# Antibody variants against a Rickettsia bellii tRNA-binding domain

A lysine in a target loop, ringed by acidic antibody side chains, is the most distinctive residue of this site. The target is the tRNA-binding domain of the phenylalanine–tRNA ligase beta subunit from Rickettsia bellii, and the binder is an antibody Fv. All structures and outcomes here are model predictions, untested by experiment.

Target sequence: AADLQKFEVAYIVSTKPHPSADKLKICEVETKNGNLQIVCGASNARAGIKVVLANIGVEIPNGKFKIKESNIRGEKSCGMLCSEEELFLASESEGIIELPEDAVVGEPFT

Starting design: VH: QVQLVQSGAEVKKPGASVKVSCKAFGYTFTGHILHWVRQAPGQGLEWVGWIDPNDGETNYAQKFQGRVTMTRDTSISTAYMELSRLRSDDTAVYYCARIFVSLDFLPIWGQGTMVTVSS VL: DIQMTQSPSSVSASVGDRVTIACRASESIGDDVNWYQQRPGKAPQLLIYAADGLMSGVPSRFSGSGSGTDFTLTINSLQPEDFATYYCQQDLTDPLTFGGGTKLEIK

Structure prediction before any mutation:
């Protein structure tokens, strides 16, 4: 089972198309420690939603890896926006988790 | 669990076509780009292209333009790669795969489909 | 297209040895390199992503390093199960391209 307290509630401030990959978006994401750039391929990634962030060093329960800072198609990505599928919260999911409006940015996901 | 299961081995004559299937289990098929990669016997890996199962968009390596068609059927979570006008140097194992780690949370390869082209 | 030049093409080594495999990209690709292990008759398995990110369950004797154009995979204290073929792969841009492979054989 996932230790969900390792995941942070975050907020997508803005998105823009990835310059070299049509299916990707570059997201500006507000976190407890300031804004991060995160590359995301989910179709529902958009400004104004609250999301579940895996910060650098967080282990993804379904994926057998830890998040690291990396380049994705040449653009820096400093975390991962999670789906229910990735956190073992559902067997399938459509895109990344969208949290309720009253979720508190910077708090652990629970 | 998440897996990709491919159709069985094929033996074809030069000039024929082959259609390999790749069925996805345990994840949202339309949410992840699917790549096709081949490997000739004793040789390295060669990228063929990708399909986005959500809208059917494809991107093929130049070498295969005009001979490869990638499609999918979202109702059965299955992708297909069809290669036409087969030649002996198309003899290879063909893999479907989810490749990008940071975007595809769990990189997964199918078991491979051997396609043999011989006269 | 970005060419990935991998060396050596084969290496003969003993259990316990340290082995280093090199991969050079034809242009700068940042850290957009993956390393795969492939056993005979099996699909490739991802070992390392983003140049130095170790996949969960991969033994710590495997490590990756490099950025830009020059990358290495290092296997420290080789084990019998490590005799396989290794590939680097860039995922910066389409077409995705692989190194030619390094076959690691028991001496």
């Amino acid at each position: 089972a996932a230790d969900l307290q390792k995941f942070e509630v975050a907020y997508i401030v803005s998105t823009k198309p990835h310059p070299s990959a049509d299916k990707l978006k570059i997201c500006e994401v507000e976190t407890k420690n300031g804004n991060l750039q995160i590359v995301c391929g989910a179709s529902n990634a958009r400004a104004g939603i609250k999301v579940v962030l895996a910060n650098i060093g967080v282990e993804i329960p379904n994926g057998k890896f830890k998040i690291k800072e990396s380049n994705i198609r040449g653009e820096k990505s400093c975390g991962m926006l999670c789906s229910e599928e990735e956190l073992f919260l559902a067997s399938e999911s459509e895109g990344i988790i969208e949290l309720p409006e009253d979720a508190v940015v910077g708090e652990p996901f629970t | 669990q998440v897996q990709l299961v491919q159709s069985g081995a094929e033996v074809k004559k030069p000039g024929a076509s082959v259609k390999v299937s790749c069925k996805a289990f345990g994840y949202t098929f339309t949410g992840h780009i699917l790549h096709w990669v081949r490997q000739a016997p004793g040789q390295g890996l060669e990228w063929v292209g990708w399909i986005d199962p959500n809208d059917g968009e494809t991107n093929y390596a130049q070498k295969f333009q005009g001979r490869v068609t990638m499609t999918r059927d979202t109702s059965i979570s299955t992708a297909y790669m069809e290669l036409s006008r087969l030649r002996s140097d198309d003899t290879a194992v063909y893999y479907c795969a989810r490749i990008f780690v940071s975007l595809d949370f769990l990189p997964i390869w199918g078991q491979g489909t051997m396609v043999t082209v011989s006269s | 297209d970005i060419q990935m030049t991998q060396s050596p093409s084969s290496v003969s080594a003993s259990v316990g040895d340290r082995v280093t495999i090199a991969c050079r990209a034809s242009e700068s690709i940042g850290d957009d390199v993956n390393w795969y292990q492939q056993r005979p008759g099996k699909a490739p398995q991802l070992l390392i992503y983003a140049a130095d990110g170790l996949m969960s369950g991969v033994p710590s004797r495997f490590s990756g390093s490099g950025s830009g154009t020059d990358f290495t995979l290092t296997i420290n204290s080789l084990q019998p199960e490590d005799f396989a073929t290794y590939y680097c792969q860039q995922d910066l841009t389409d077409p995705l391209t692989f190194g030619g492979g390094t076959k690691l054989e028991i001496k």

Numbering is sequential along each chain. Binder residues are marked VH or VL, and unmarked residues belong to the target. Initially, CDR-H2 surrounds that lysine, Lys23, CDR-H3 meets hydrophobic residues including Phe65 and Ile72, and VL follows the stretch from Lys64 to Gly74. Each candidate is built on and compared with the working design, the best so far.

1. Once VH glutamate 57 is changed to glutamine and VL leucine 92 to aspartate, the binder is predicted to grip more loosely. The glutamate formed a salt bridge with Lys23, and the leucine lay against Arg73. The candidate cannot be placed reliably, so either loss could be responsible.

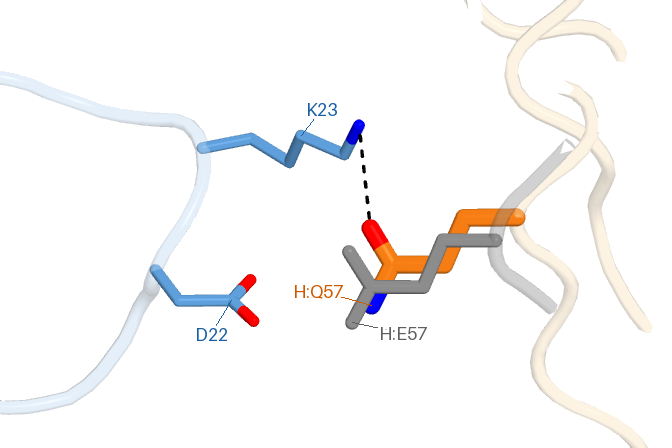
VH glutamate 57 to glutamine near Asp22 and Lys23, with the old side chain gray, the new one orange and target residues blue. Throughout, dashed lines are the polar contacts of just the one model drawn; the description keeps to bonds found in a majority of the models.

2. VH aspartate 104 to glutamate with VL glycine 30 to leucine is computed to improve binding. The aspartate had no stable contact, whereas the longer glutamate reaches a salt bridge with Arg73. The leucine rests on Asn71, which glycine only grazed. Neighboring CDR-H3 contacts also shift, and neither mutation can be credited alone. Both are carried forward.

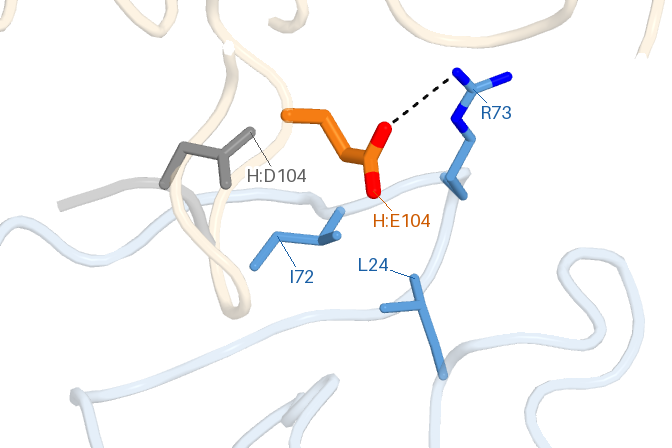
VH aspartate 104 to glutamate near Leu24, Ile72 and Arg73, with the old binder overlaid on the new pose.

3. With VH serine 102 to leucine and VH glutamate 104 to tyrosine, the modelled complex is probably more loosely bound. The leucine meets Ile72, which serine only brushed, and the tyrosine lies against Ala42, Met80, Glu86 and Ile96. These contacts may not repay the glutamate's lost salt bridge with Arg73.

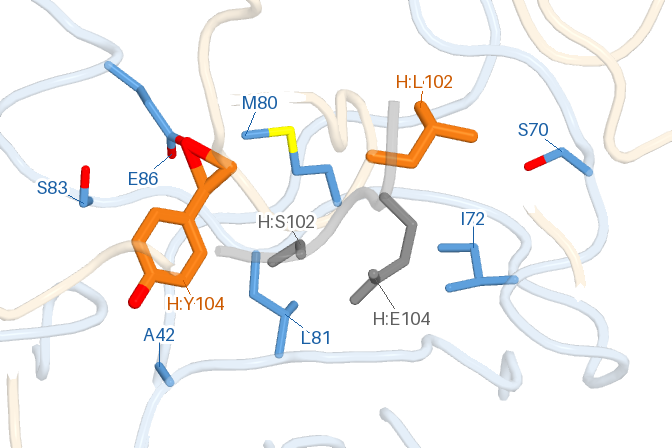
VH serine 102 to leucine and VH glutamate 104 to tyrosine near Ile72, Met80 and Glu86, with the old binder overlaid on the new pose.

4. Once VL aspartate 31 is changed to histidine, the predicted grip is far looser. The aspartate paired with Lys68 and hydrogen-bonded to Asn71. No dependable structure emerges to show whether the lost charge or the bulkier ring is responsible.

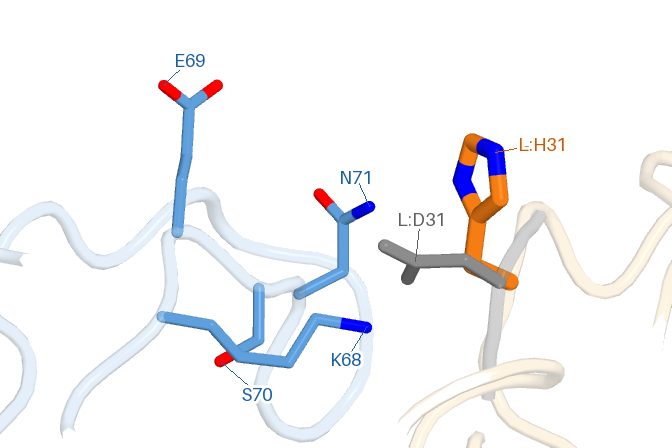
VL aspartate 31 to histidine near Lys68, Glu69, Ser70 and Asn71.

5. For VH phenylalanine 100 to tyrosine with VL aspartate 31 to glycine, the computed outcome is flat. The tyrosine keeps the ring's contacts with Gly63 and Phe65 and adds Ile60, Met80 and Glu86, while glycine gives up the bonds to Lys68 and Asn71. A gain may offset a loss, or histidine's bulk may have been the problem in candidate 4.

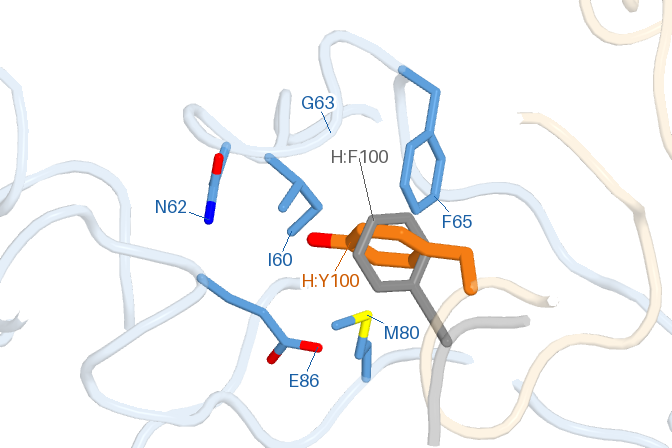
VH phenylalanine 100 to tyrosine near Ile60, Gly63, Phe65, Met80 and Glu86.

6. With VH phenylalanine 105 to valine, the modelled complex seems far more loosely bound. The ring lay against Phe65, and the candidate's position is now uncertain. A short, branched side chain probably cannot replace that aromatic surface or support the loop in the same way.

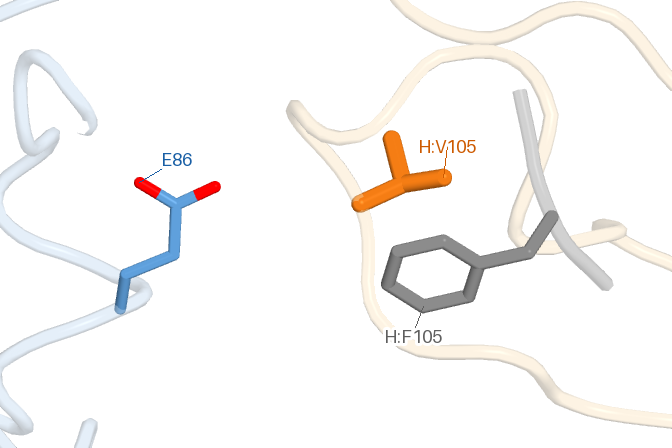
VH phenylalanine 105 to valine near Glu86, with the old binder overlaid on the new pose.

7. Once VH serine 102 is changed to phenylalanine and VH leucine 103 to methionine, the binder is expected to grip about as tightly as before. The phenylalanine replaces serine's glancing contacts with packing against Ala21, Leu24 and Arg73, while VH position 103 moves from Phe65 to Ile72 and Met80. VH Val101 leaves Gly41 and Ala42, so the loop appears to trade contacts evenly.

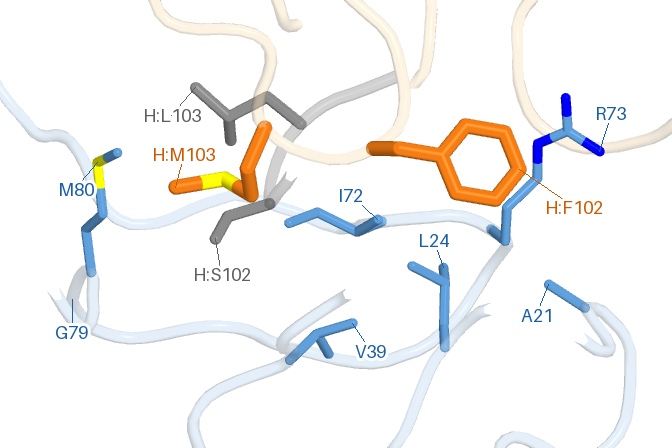
VH serine 102 to phenylalanine and VH leucine 103 to methionine near Leu24, Ile72, Arg73 and Met80, with the old binder overlaid on the new pose.

8. VH tyrosine 27 to valine with VL aspartate 32 to asparagine leaves computed binding about level. The valine sits against Glu85, which tyrosine only skimmed, and the asparagine replaces packing against Asn71 with a hydrogen bond to its backbone. VL Asp31 loses its salt bridge with Lys68 and hydrogen bond to Asn71, possibly cancelling any gain.

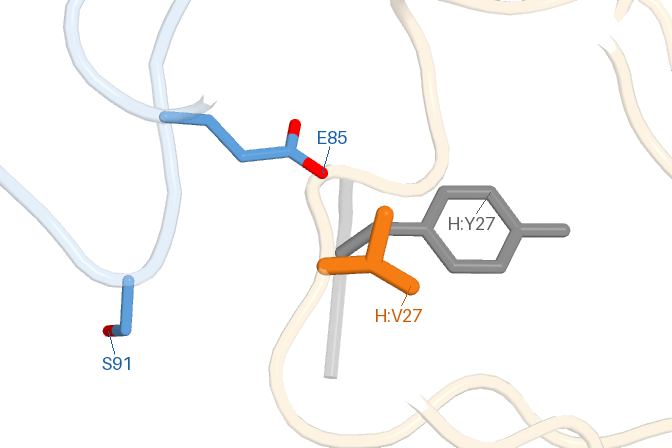
VH tyrosine 27 to valine near Glu85 and Ser91.

9. With VL leucine 30 to isoleucine, the modelled complex seems about as tightly bound. Both isomers rest against Asn71, suggesting that this contact is insensitive to where the side chain branches.

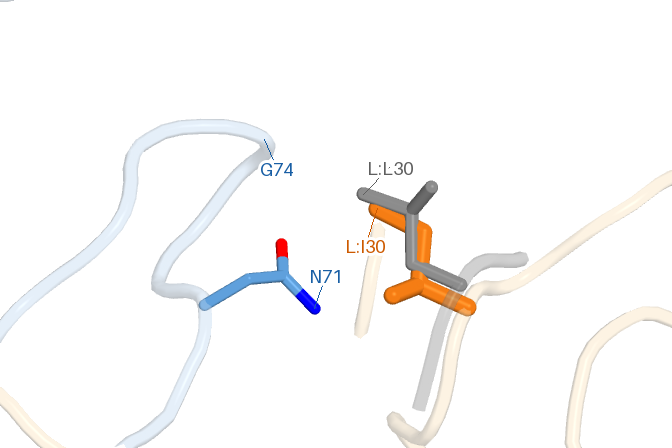
VL leucine 30 to isoleucine near Asn71 and Gly74.

10. Once VH aspartate 55 and VL aspartate 91 are both changed to glutamate, the predicted grip is far looser. The former paired with Lys23, and the latter scarcely reached Arg73. Charge is preserved, so added length at one or both positions is the likely problem, although no reliable structure shows how.

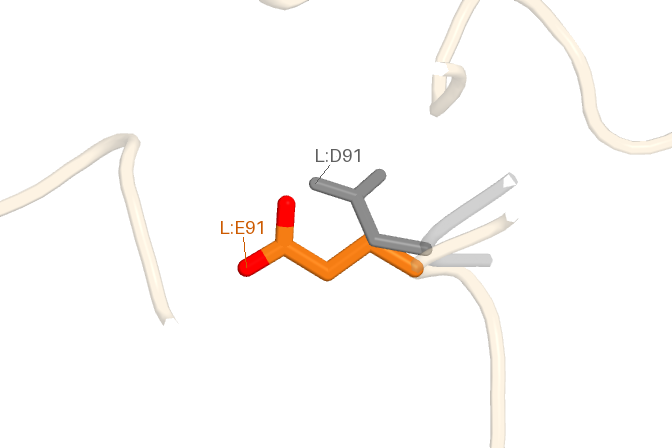
VL aspartate 91 to glutamate, with no target residue close enough to be drawn.

11. For VH valine 101 to arginine, the computed outcome is positive for binding. Valine lay against Gly41 and Ala42, whereas arginine forms a salt bridge with Glu86 and a hydrogen bond to the Leu81 backbone. Its long, positively charged side chain plausibly suits this acidic part of the target. The mutation joins the working design.

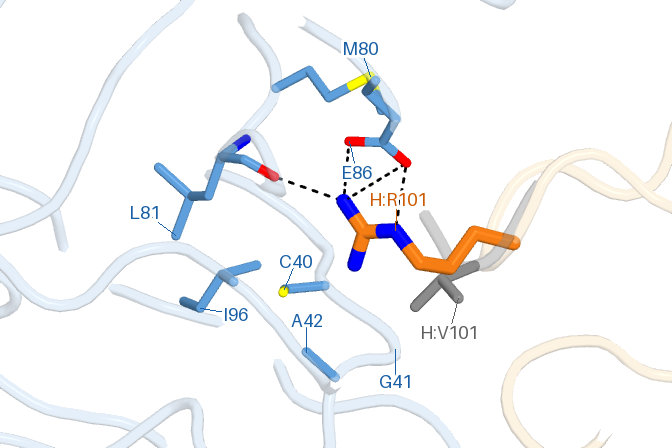
VH valine 101 to arginine near Gly41, Ala42, Leu81 and Glu86.

12. With VH glutamate 57 to aspartate, the modelled complex seems about as tightly bound. The shorter acid keeps the Lys23 salt bridge and no longer sits close to the like-charged Asp22, which suggests that this repulsion costs little.

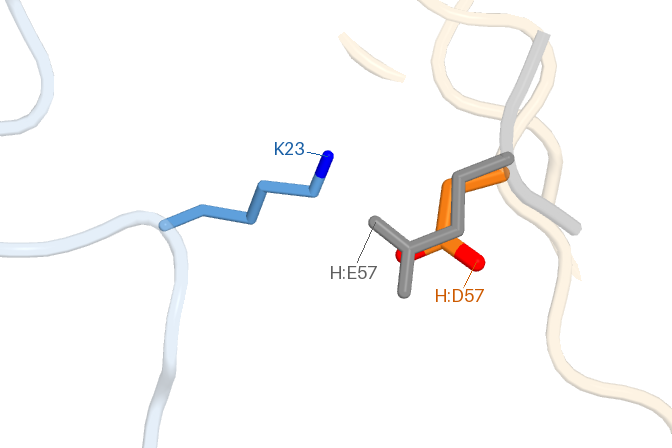
VH glutamate 57 to aspartate beside Lys23.

13. Once VH asparagine 54 is changed to glutamate and VL aspartate 32 to serine, the binder is predicted to grip more tightly. Serine hydrogen-bonds to the backbone of Asn71, a residue the aspartate simply rested on, and VL Asp31 gains a similar bond. VH position 54 has no lasting contact before or after. Asparagine also bonded to that backbone in candidate 8 without net benefit, so the contacts do not fully explain the gain. Both mutations are kept.

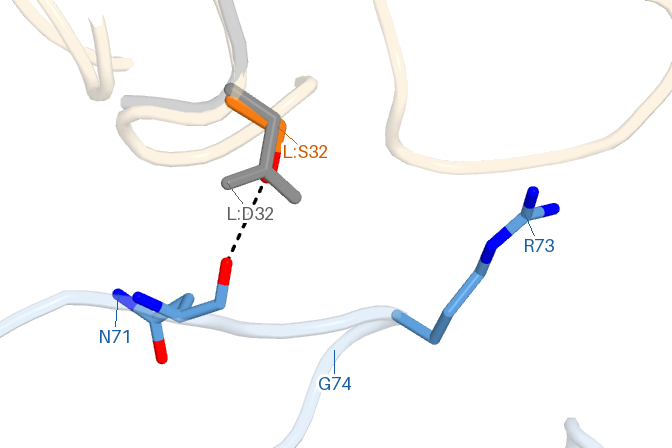
VL aspartate 32 to serine near Asn71, Arg73 and Gly74.

14. VH glutamate 57 to aspartate, made in the updated working design, again has little computed effect. The Lys23 salt bridge persists and the close approach to Asp22 disappears, so either acid appears adequate.

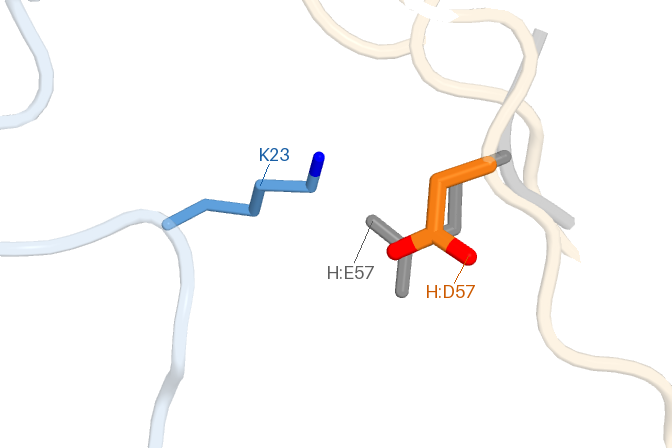
VH glutamate 57 to aspartate next to Lys23.

15. With VL alanine 50 to serine, the modelled complex seems just as tightly bound. Both residues touch Lys68 and hydrogen-bond to it through their own backbone, so the hydroxyl apparently adds little. VH Arg101 loses its Glu86 salt bridge here, hinting that its value goes beyond that pairing.

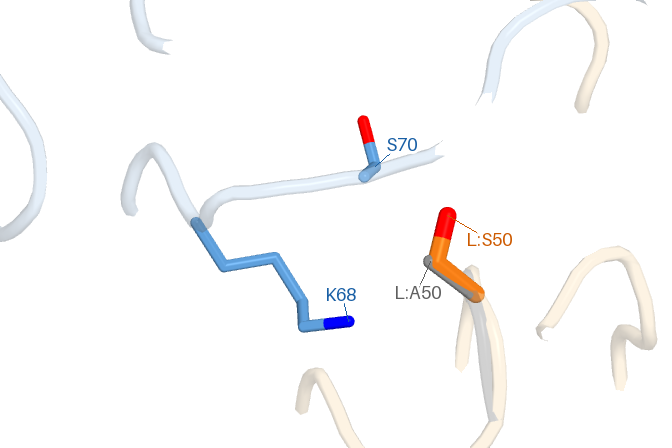
VL alanine 50 to serine near Lys68 and Ser70.

16. Once VH glycine 31 is changed to glutamate, the predicted grip is slightly tighter. Glycine made no consistent contact, while glutamate lies against Glu94 and hydrogen-bonds to the Gly95 backbone. Reaching this loop may help despite the like charges. The mutation is carried forward.

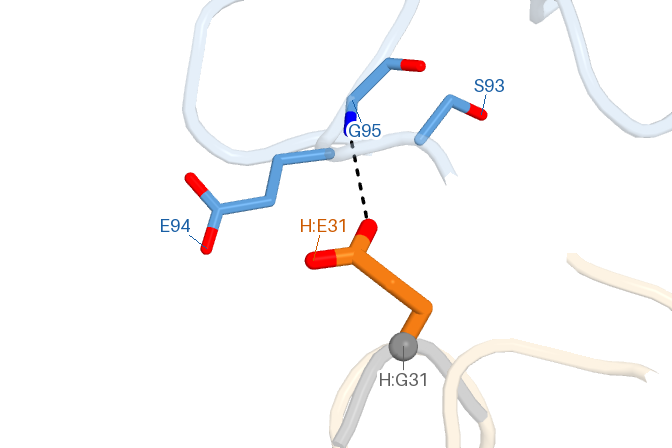
VH glycine 31 to glutamate near Ser93, Glu94 and Gly95.

17. VH leucine 103 to phenylalanine is computed to strengthen binding. The ring retains leucine's contacts with Phe65 and Ile72 and extends to Met80, probably filling this hydrophobic patch more completely. It enters the working design.

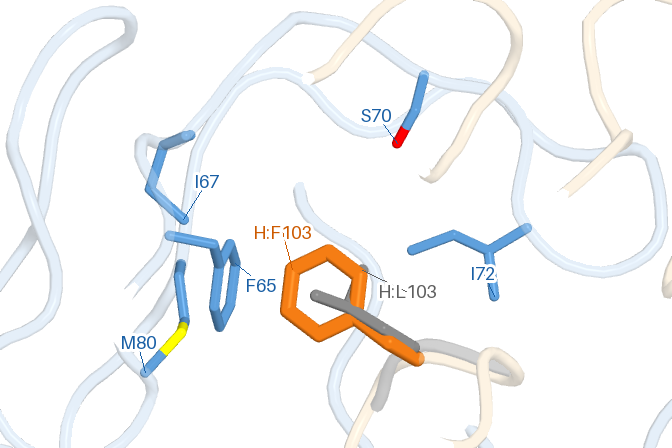
VH leucine 103 to phenylalanine near Phe65, Ile67, Ile72 and Met80.

18. With VH serine 102 to valine, the modelled complex seems more loosely bound. Serine touched Cys40 and hydrogen-bonded to the Gly41 backbone. Valine contacts Val39, Cys40 and Ile72 but lacks that bond, and VH Arg101 loses its packing against Gly41 and Ala42. The bond also vanished in candidate 14 without penalty, so disturbance of the loop by the branched side chain may matter more.

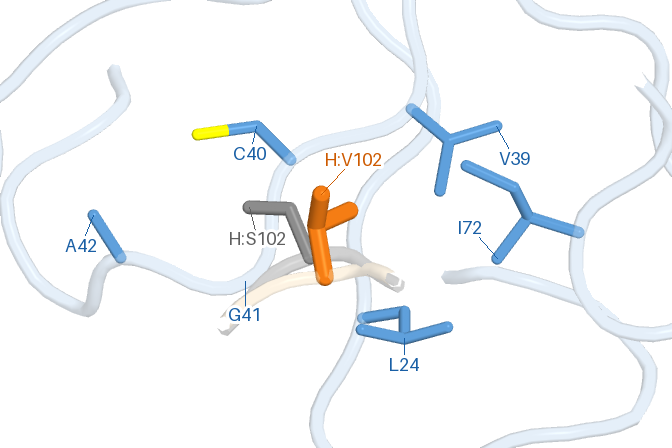
VH serine 102 to valine near Val39, Cys40, Gly41 and Ile72.

19. Once VH glutamate 31 is changed to methionine, the binder is expected to grip about as tightly as the working design. Methionine keeps the Glu94 contact without the bond to Gly95, suggesting that reach matters more here than charge or hydrogen bonding.

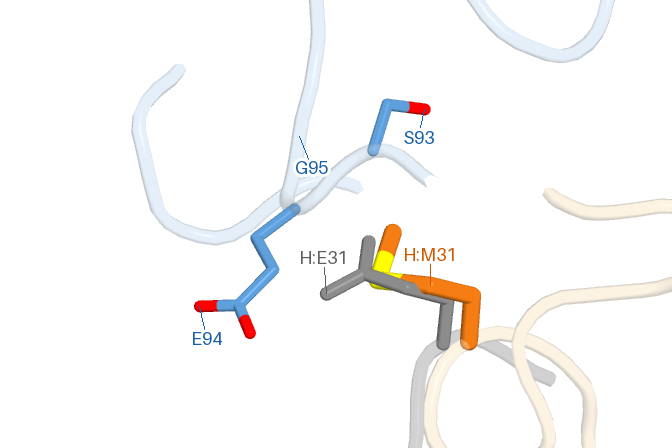
VH glutamate 31 to methionine near Ser93, Glu94 and Gly95.

The best design overall is candidate 17, which has a confidently modelled interface and is predicted to bind far better than the start. In VH it carries glycine 31 to glutamate, asparagine 54 to glutamate, valine 101 to arginine, leucine 103 to phenylalanine and aspartate 104 to glutamate. In VL it carries glycine 30 to leucine and aspartate 32 to serine.

Final design: VH: QVQLVQSGAEVKKPGASVKVSCKAFGYTFTEHILHWVRQAPGQGLEWVGWIDPEDGETNYAQKFQGRVTMTRDTSISTAYMELSRLRSDDTAVYYCARIFRSFEFLPIWGQGTMVTVSS VL: DIQMTQSPSSVSASVGDRVTIACRASESILDSVNWYQQRPGKAPQLLIYAADGLMSGVPSRFSGSGSGTDFTLTINSLQPEDFATYYCQQDLTDPLTFGGGTKLEIK

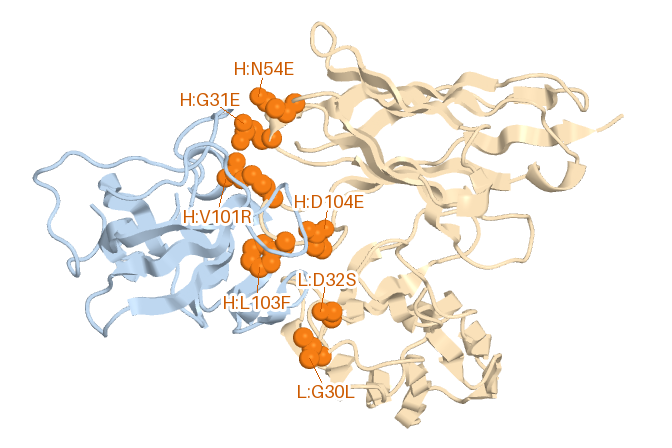
The whole final complex, with the target pale blue, the binder pale orange and side chains that differ from the start as orange spheres.

Against this target, the predictions favor an aromatic center flanked by complementary charges. VH Phe100, VH Phe103 and VH Phe105 gather around Phe65, with VH Phe103 also covering Ile72 and Met80. Arginine suits VH 101 near Glu86. Acidic side chains meet Lys23 from VH 52, 55 and 57, Arg73 from VH 104 and VL 94, and Lys68 from VL 31 and 52. At the edges, the favored designs place a long side chain at VH 31, and approach Asn71 with leucine or isoleucine at VL 30 and serine at VL 32, although the gains involving these VL positions come from paired mutations.

The predictions argue against valine at VH 102 or 105 and histidine at VL 31. Paired mutations also caution against lengthening the aspartates at VH 55 and VL 91 together, against neutralizing VH 57 while making VL 92 acidic and, less firmly, against combining leucine at VH 102 with tyrosine at VH 104. Added hydrophobic bulk fares best where it extends an existing contact and leaves the neighboring interactions intact.